Scientist: The target is a minimal CRISPR polymerase domain-containing protein from Nocardioides marmoriginsengisoli, possibly just one domain: MTMPDRQGWVAIADGDEVGALLDTFATVNDLDGLVRTSRQIDSDREHLSRWFIDLGATVALTVADTVIASGGGEPPGAAQYPSFDPTWSVGVGVDIAGARAALAVAKALGRNRVIDGRRWQVD

The starting binder is a nanobody: QVQLQESGGGLVQPGGSLRLSCAASGSISSIIGVGWYRQAPGKQREQVATILRDGDLDYADSVKGRFTISRDNAKNTVYLQMNSLKPEDTAVYYCNALILRGRGIVDRSWGQGTQVTVSS

Computed backbone of the complex, before any changes:
Amino acid sequence: MTMPDRQGWVAIADGDEVGALLDTFATVNDLDGLVRTSRQIDSDREHLSRWFIDLGATVALTVADTVIASGGGEPPGAAQYPSFDPTWSVGVGVDIAGARAALAVAKALGRNRVIDGRRWQVD
Amino acid sequence: QVQLQESGGGLVQPGGSLRLSCAASGSISSIIGVGWYRQAPGKQREQVATILRDGDLDYADSVKGRFTISRDNAKNTVYLQMNSLKPEDTAVYYCNALILRGRGIVDRSWGQGTQVTVSS
Repeated sequence: MTMPDRQGWVAIADGDEVGALLDTFATVNDLDGLVRTSRQIDSDREHLSRWFIDLGATVALTVADTVIASGGGEPPGAAQYPSFDPTWSVGVGVDIAGARAALAVAKALGRNRVIDGRRWQVD
Repeated sequence: QVQLQESGGGLVQPGGSLRLSCAASGSISSIIGVGWYRQAPGKQREQVATILRDGDLDYADSVKGRFTISRDNAKNTVYLQMNSLKPEDTAVYYCNALILRGRGIVDRSWGQGTQVTVSS
């Protein structure tokens, strides 16, 4: 996959506390809860992946509770993102490292949000 | 290394106001956001308000319209103006800096906290 140039964007989307949620079911041996939740997360990941593709973005990675997408021009605004339960957090940057930093900020601020860190990364 | 010093806490009647200050020193060029968190007895620490380097603001729903975060870059100080205070705002308030490290890593630095008490 080719990373976008300075005029593009990378988004990393991550399901909020998914690992902890699945671990809770595993700890109490609730196999039905584990399966239902895992399938919901898969469905939400696929929905988000398709949504990026419909916007004209390239989806570089989809695994478990993560979607990585890239595109040119302006990235989607926070209000345009689909809503899910469990919620997701998104970091946007000029490259993968920048998107990862923005995602970390989204999580630090309480999750369930989109943080666009492209302007921090010109420093 | 980033150091944060909070001030401005105290005792106030419901409906009153307080202004918290968080002065930053040290390696401040790596700071990408400064915010306020609070922790009431027996509860988890929660985000209250954050101002990012680019000026974006983030508020917890419980304080929107009542609290205002602002920044004075000349003094490297972030302020939290708290109006219309309620007993449920009683907590220790902590300043927090988000620090950008290389390769997409973000670390946090915390102040020692300042007590805000709203008596009913």

Numbering residues sequentially along each chain, what does the site look like?

Colleague: The target offers a helix rich in alanine, with Val105 and Leu109 along it, beside a stretch running from Arg113 to Trp120. The nanobody's CDR3 lies against the helix, while CDR1 and CDR2 reach Trp120. Every structure and outcome here comes from prediction, and none from a laboratory measurement.

Scientist: What happens to binding with isoleucine in place of Asp58, phenylalanine in place of Gly104 and aspartate in place of Arg108?

Colleague: Predicted binding gets weaker. In CDR2, Ile58 gives up the salt bridge to target Arg113 and only grazes Leu109. In CDR3, Phe104 trades a backbone hydrogen bond with target Ala101 for packing on Ala97, and Asp108 loses contact with target Ala108. Binder Arg103 gains a salt bridge to target Asp95, but binder Leu98 leaves Val105. The losses apparently outweigh the gains.

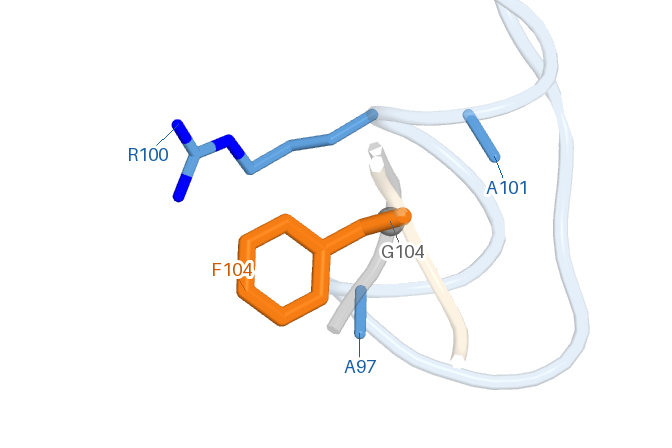
Phenylalanine in place of binder Gly104 near target Ala97, Arg100 and Ala101, with the old residue gray, the new one orange and the target's residues blue. Here and below, any dashes link polar atoms that lie close in one sampled model; only those that persist from model to model count as bonds in the text.

Scientist: How does the mutant with arginine in place of Leu52 fare?

Colleague: Far worse than the start, with no reliable pose predicted. This CDR2 leucine only brushes target Val105 and Trp120, but a long, charged side chain may be hard to fit between those nonpolar neighbors.

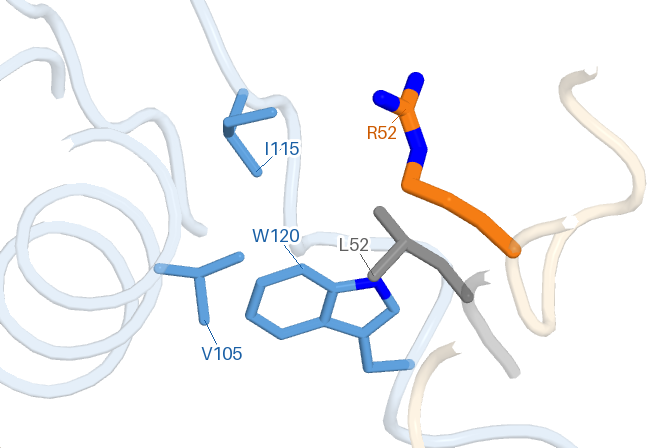
Arginine in place of binder Leu52, with target Val105, Ile115 and Trp120.

Scientist: Do leucine in place of Asp54, phenylalanine in place of Asp58 and isoleucine in place of Gly104 bring stronger binding?

Colleague: No, predicted binding weakens sharply, and the complex has no dependable arrangement. Originally, Asp54 rests on target Trp120, Asp58 pairs with Arg113, and Gly104 hydrogen-bonds to Ala101. Hydrophobic side chains may suit these spots poorly, though the three effects can't be separated.

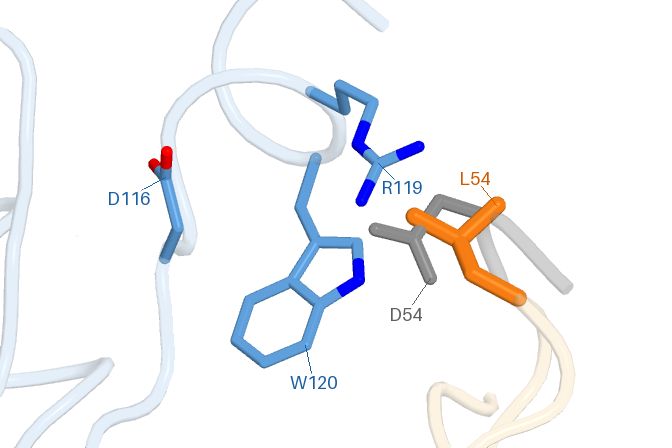
Leucine in place of binder Asp54, with target Asp116, Arg119 and Trp120.

Scientist: Is binding preserved with just methionine in place of Gly104?

Colleague: No, it's predicted to fall steeply, leaving no trustworthy pose. Glycine lets the backbone approach target Ala101 closely, and in this starting sequence methionine may disturb that fit.

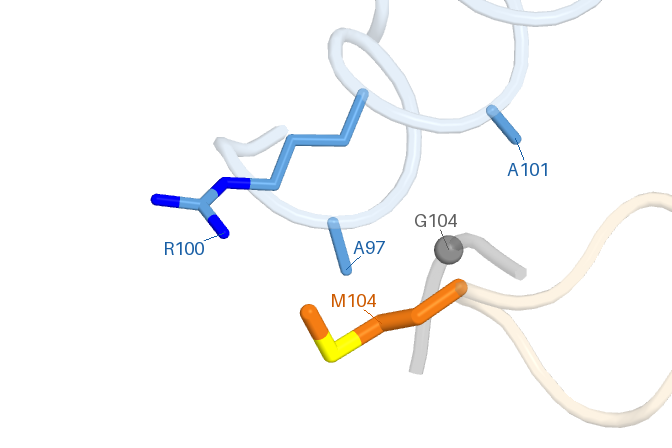
Methionine in place of binder Gly104, with target Ala97, Arg100 and Ala101.

Scientist: I'm tempted to drop the mutant with methionine in place of Val34, glycine in place of Asp54 and glutamate in place of Gly104. Would I miss a better binder?

Colleague: Yes, keep it; it's predicted to bind better. Gly54 exchanges packing on target Trp120 for a backbone hydrogen bond to Arg119, perhaps because glycine lets CDR2 bend more freely. Glu104 gives up the bond to target Ala101, packs against Ala97 and Arg100, and forms a salt bridge with that arginine. Binder Arg103 also pairs with target Asp95. Position 34 in CDR1 has no lasting contact before or after. No single replacement can take the credit, and all three carry forward as the working design.

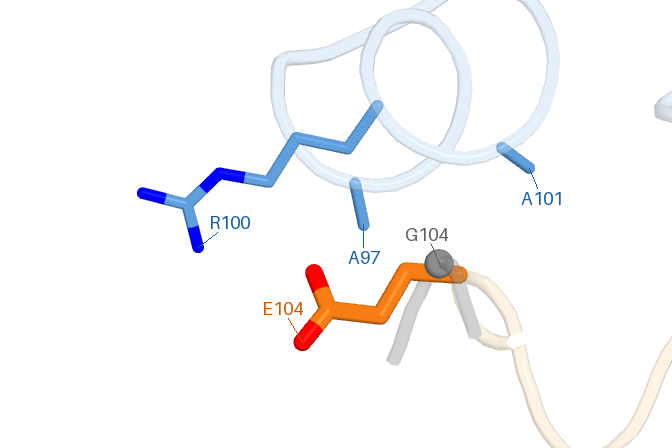
Glutamate in place of binder Gly104, with target Ala97, Arg100 and Ala101.

Scientist: From there, what happens with lysine in place of Val106?

Colleague: Modelled binding gets much weaker. This CDR3 valine covers target Ala101, Ala104 and Val105, whereas lysine finds no stable contact. Binder Leu98 and Glu104 lose their packing too. That nonpolar patch probably offers nothing to compensate for burying a charge.

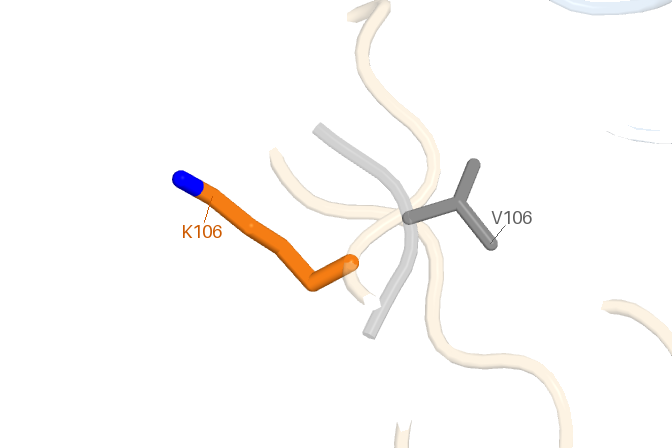
Lysine in place of binder Val106, with the old binder superimposed on the new pose.

Scientist: How does glutamine in place of Arg108 compare with the working design?

Colleague: It fares better in the prediction, so Gln108 joins the working design. Arginine packs against target Ala108, while glutamine hardly reaches it. The contacts don't explain the gain.

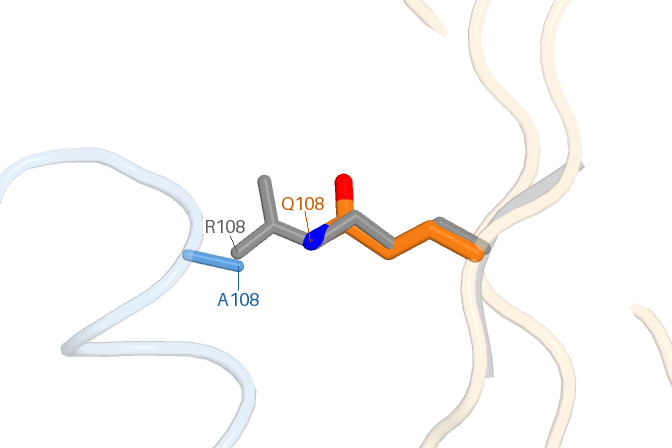
Glutamine in place of binder Arg108, with target Ala108.

Scientist: Do aspartate in place of Leu52, leucine in place of Arg53 and serine in place of Glu104 strengthen binding?

Colleague: No, expected binding weakens greatly, and no convincing pose emerges. In the working design, Leu52 lies against target Ile115, Arg53 against Trp120, and Glu104 against Ala97 and Arg100. A charge at 52 would fit the earlier trouble with arginine there, but the shorter side chains at 53 and 104 could also matter.

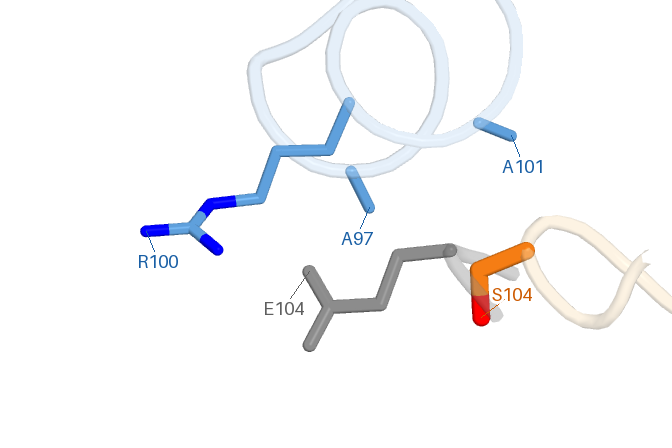
Serine in place of binder Glu104, with target Ala97, Arg100 and Ala101.

Scientist: Is binding preserved with arginine in place of Ile32?

Colleague: No, predicted binding is reduced. Like the CDR1 isoleucine, arginine packs on target Trp120, and it adds a hydrogen bond to that residue's backbone. Binder Arg53 even gains a salt bridge to target Asp123. The contacts don't account for the decline, so extra polar bonds are no guarantee of improvement.

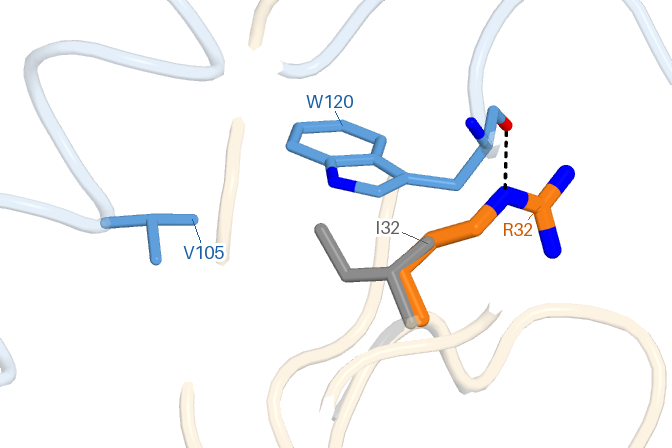
Arginine in place of binder Ile32, with target Val105 and Trp120.

Scientist: Would I miss a better binder by dropping the mutant with valine in place of Ile32, phenylalanine in place of Asp56 and valine in place of Leu100?

Colleague: No, drop it; predicted binding declines steeply. Val32 still meets target Trp120, but Val100 in CDR3 leaves that ring for Ala101. Phe56 in CDR2 trades a salt bridge with target Arg119 for packing on Ile115. Binder Gly54 loses its bond to Arg119, and binder Gln47 and Asp58 come off target Leu109, although binder Leu98 now reaches it. The new packing seems a poor substitute for the hold on Arg119 and Trp120.

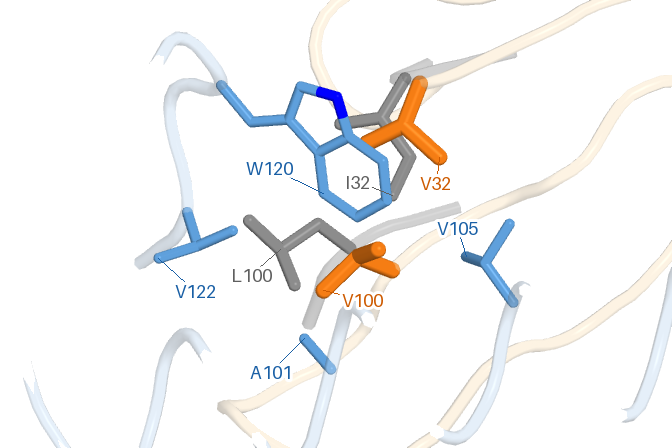
Valines in place of binder Leu100 and Ile32, with target Ala101, Val105, Trp120 and Val122.

Scientist: What happens with methionine in place of Glu104?

Colleague: Nothing really; predicted binding is roughly unchanged, and glutamate stays. Methionine keeps the packing on target Ala97 and Arg100 without the salt bridge, so that charge pair looks dispensable. Since methionine here is so damaging in the starting nanobody, its effect seems to depend on the rest of the sequence.

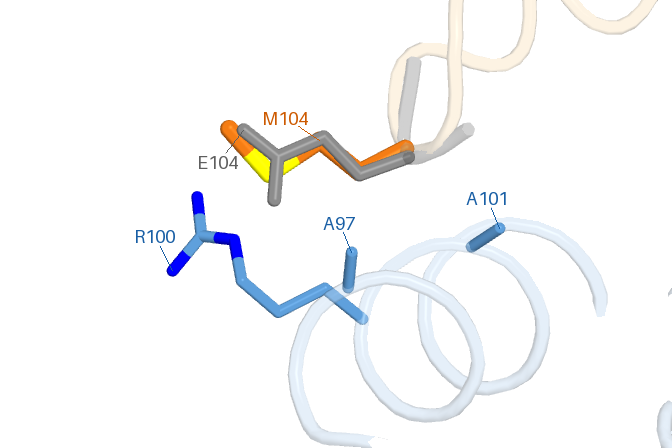
Methionine in place of binder Glu104, with target Ala97, Arg100 and Ala101.

Scientist: How does the mutant with leucine in place of Ile32, valine in place of Leu52 and phenylalanine in place of Arg103 fare?

Colleague: Far worse, and the prediction can't place it with confidence. Phenylalanine cannot reproduce Arg103's salt bridge with target Asp95. The other two replacements reshape side chains that rest on target Trp120 and Ile115, so any of the three could contribute.

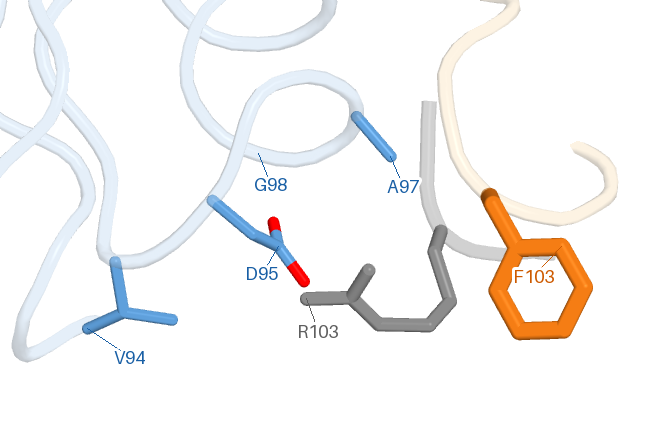
Phenylalanine in place of binder Arg103, with target Val94, Asp95, Ala97 and Gly98.

Scientist: Do tryptophan in place of Ile32, lysine in place of Arg53 and aspartate in place of Gly54 give stronger binding?

Colleague: No, modelled binding is far weaker, with no credible pose. Ile32 and Arg53 both contact target Trp120, where a bulky ring might crowd the fit. Restoring Asp54 might also hinder the backbone bond to target Arg119, but neither idea is tested alone.

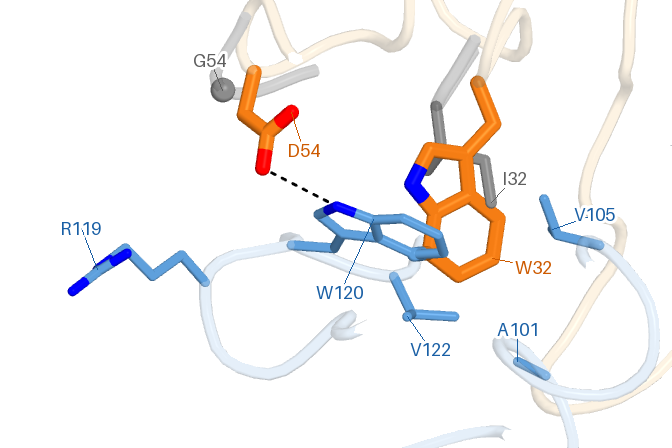
Tryptophan in place of binder Ile32 and aspartate in place of binder Gly54, with target Ala101, Val105, Arg119, Trp120 and Val122.

Scientist: Is binding preserved with valine in place of Arg53, alanine in place of Leu100 and leucine in place of Arg103?

Colleague: No, it's predicted to drop heavily, and the pose becomes uncertain. Two side chains that cover target Trp120 shrink, and the charge that pairs with target Asp95 disappears, plausibly loosening both ends of the site.

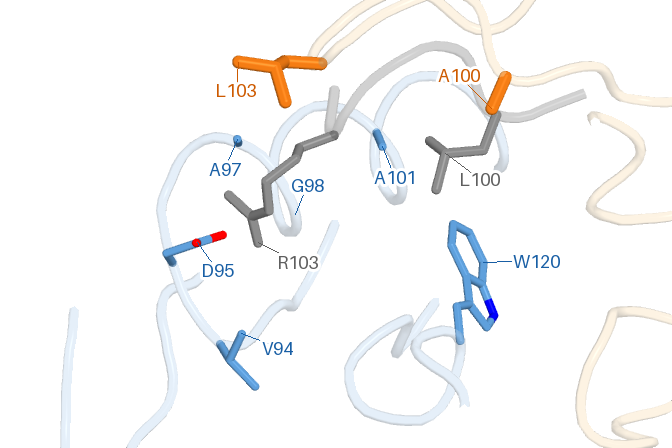
Leucine in place of binder Arg103 and alanine in place of binder Leu100, with target Val94, Asp95, Ala97, Gly98, Ala101 and Trp120.

Scientist: If I drop aspartate in place of Glu104, do I miss a better binder?

Colleague: No, it's expected to bind about the same, so glutamate remains. Though shorter, aspartate keeps the packing on target Ala97 and Arg100 and the salt bridge to that arginine.

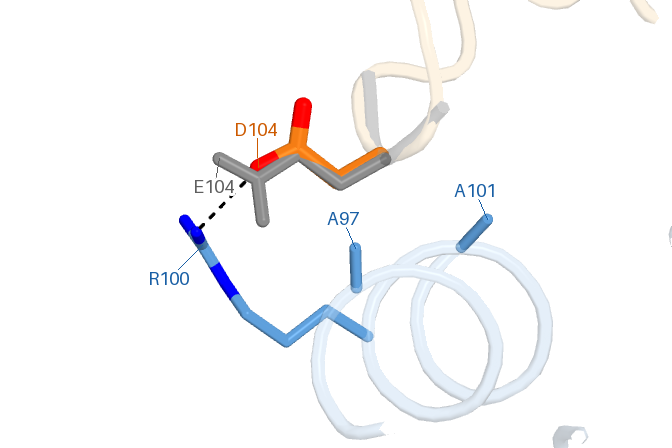
Aspartate in place of binder Glu104, with target Ala97, Arg100 and Ala101.

Scientist: Which design comes out best overall?

Colleague: The one carrying Met34, Gly54, Glu104 and Gln108. It has a confidently modelled interface and is predicted to bind far better than the start.

Its sequence is: QVQLQESGGGLVQPGGSLRLSCAASGSISSIIGMGWYRQAPGKQREQVATILRGGDLDYADSVKGRFTISRDNAKNTVYLQMNSLKPEDTAVYYCNALILRGREIVDQSWGQGTQVTVSS

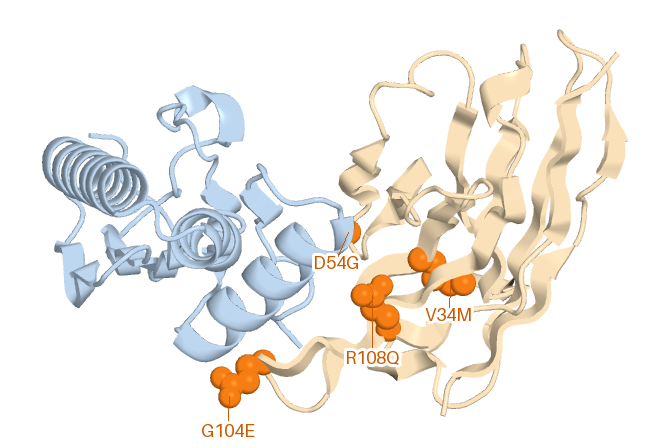
The whole final complex, with the target pale blue, the binder pale orange and the side chains that differ from the start as orange spheres.

Scientist: So what does this target want from a binder?

Colleague: The predictions favor nonpolar cover for its helix, from binder Val106 and Leu98, and for its Ile115, from Leu52. Target Trp120 is enclosed by binder Ile32, Arg53 and Leu100. In the framework, Tyr37 hydrogen-bonds to the backbone of target Ala108, while Gln47 joins CDR2's Thr50 against Leu109.

Around that core, the favored design matches charges: binder Asp56 with target Arg119, Asp58 with Arg113, and Arg103 with Asp95. Binder Gly54 adds a backbone bond to Arg119, although these polar positions are only ever changed in combination. In that setting, binder position 104 accepts glutamate, aspartate or methionine, and glutamine is preferred to arginine at 108.

The predictions argue against arginine at binder positions 32 and 52, lysine at 106 and, more tentatively, swapping the charged partners at 56, 58 and 103 for hydrophobic side chains.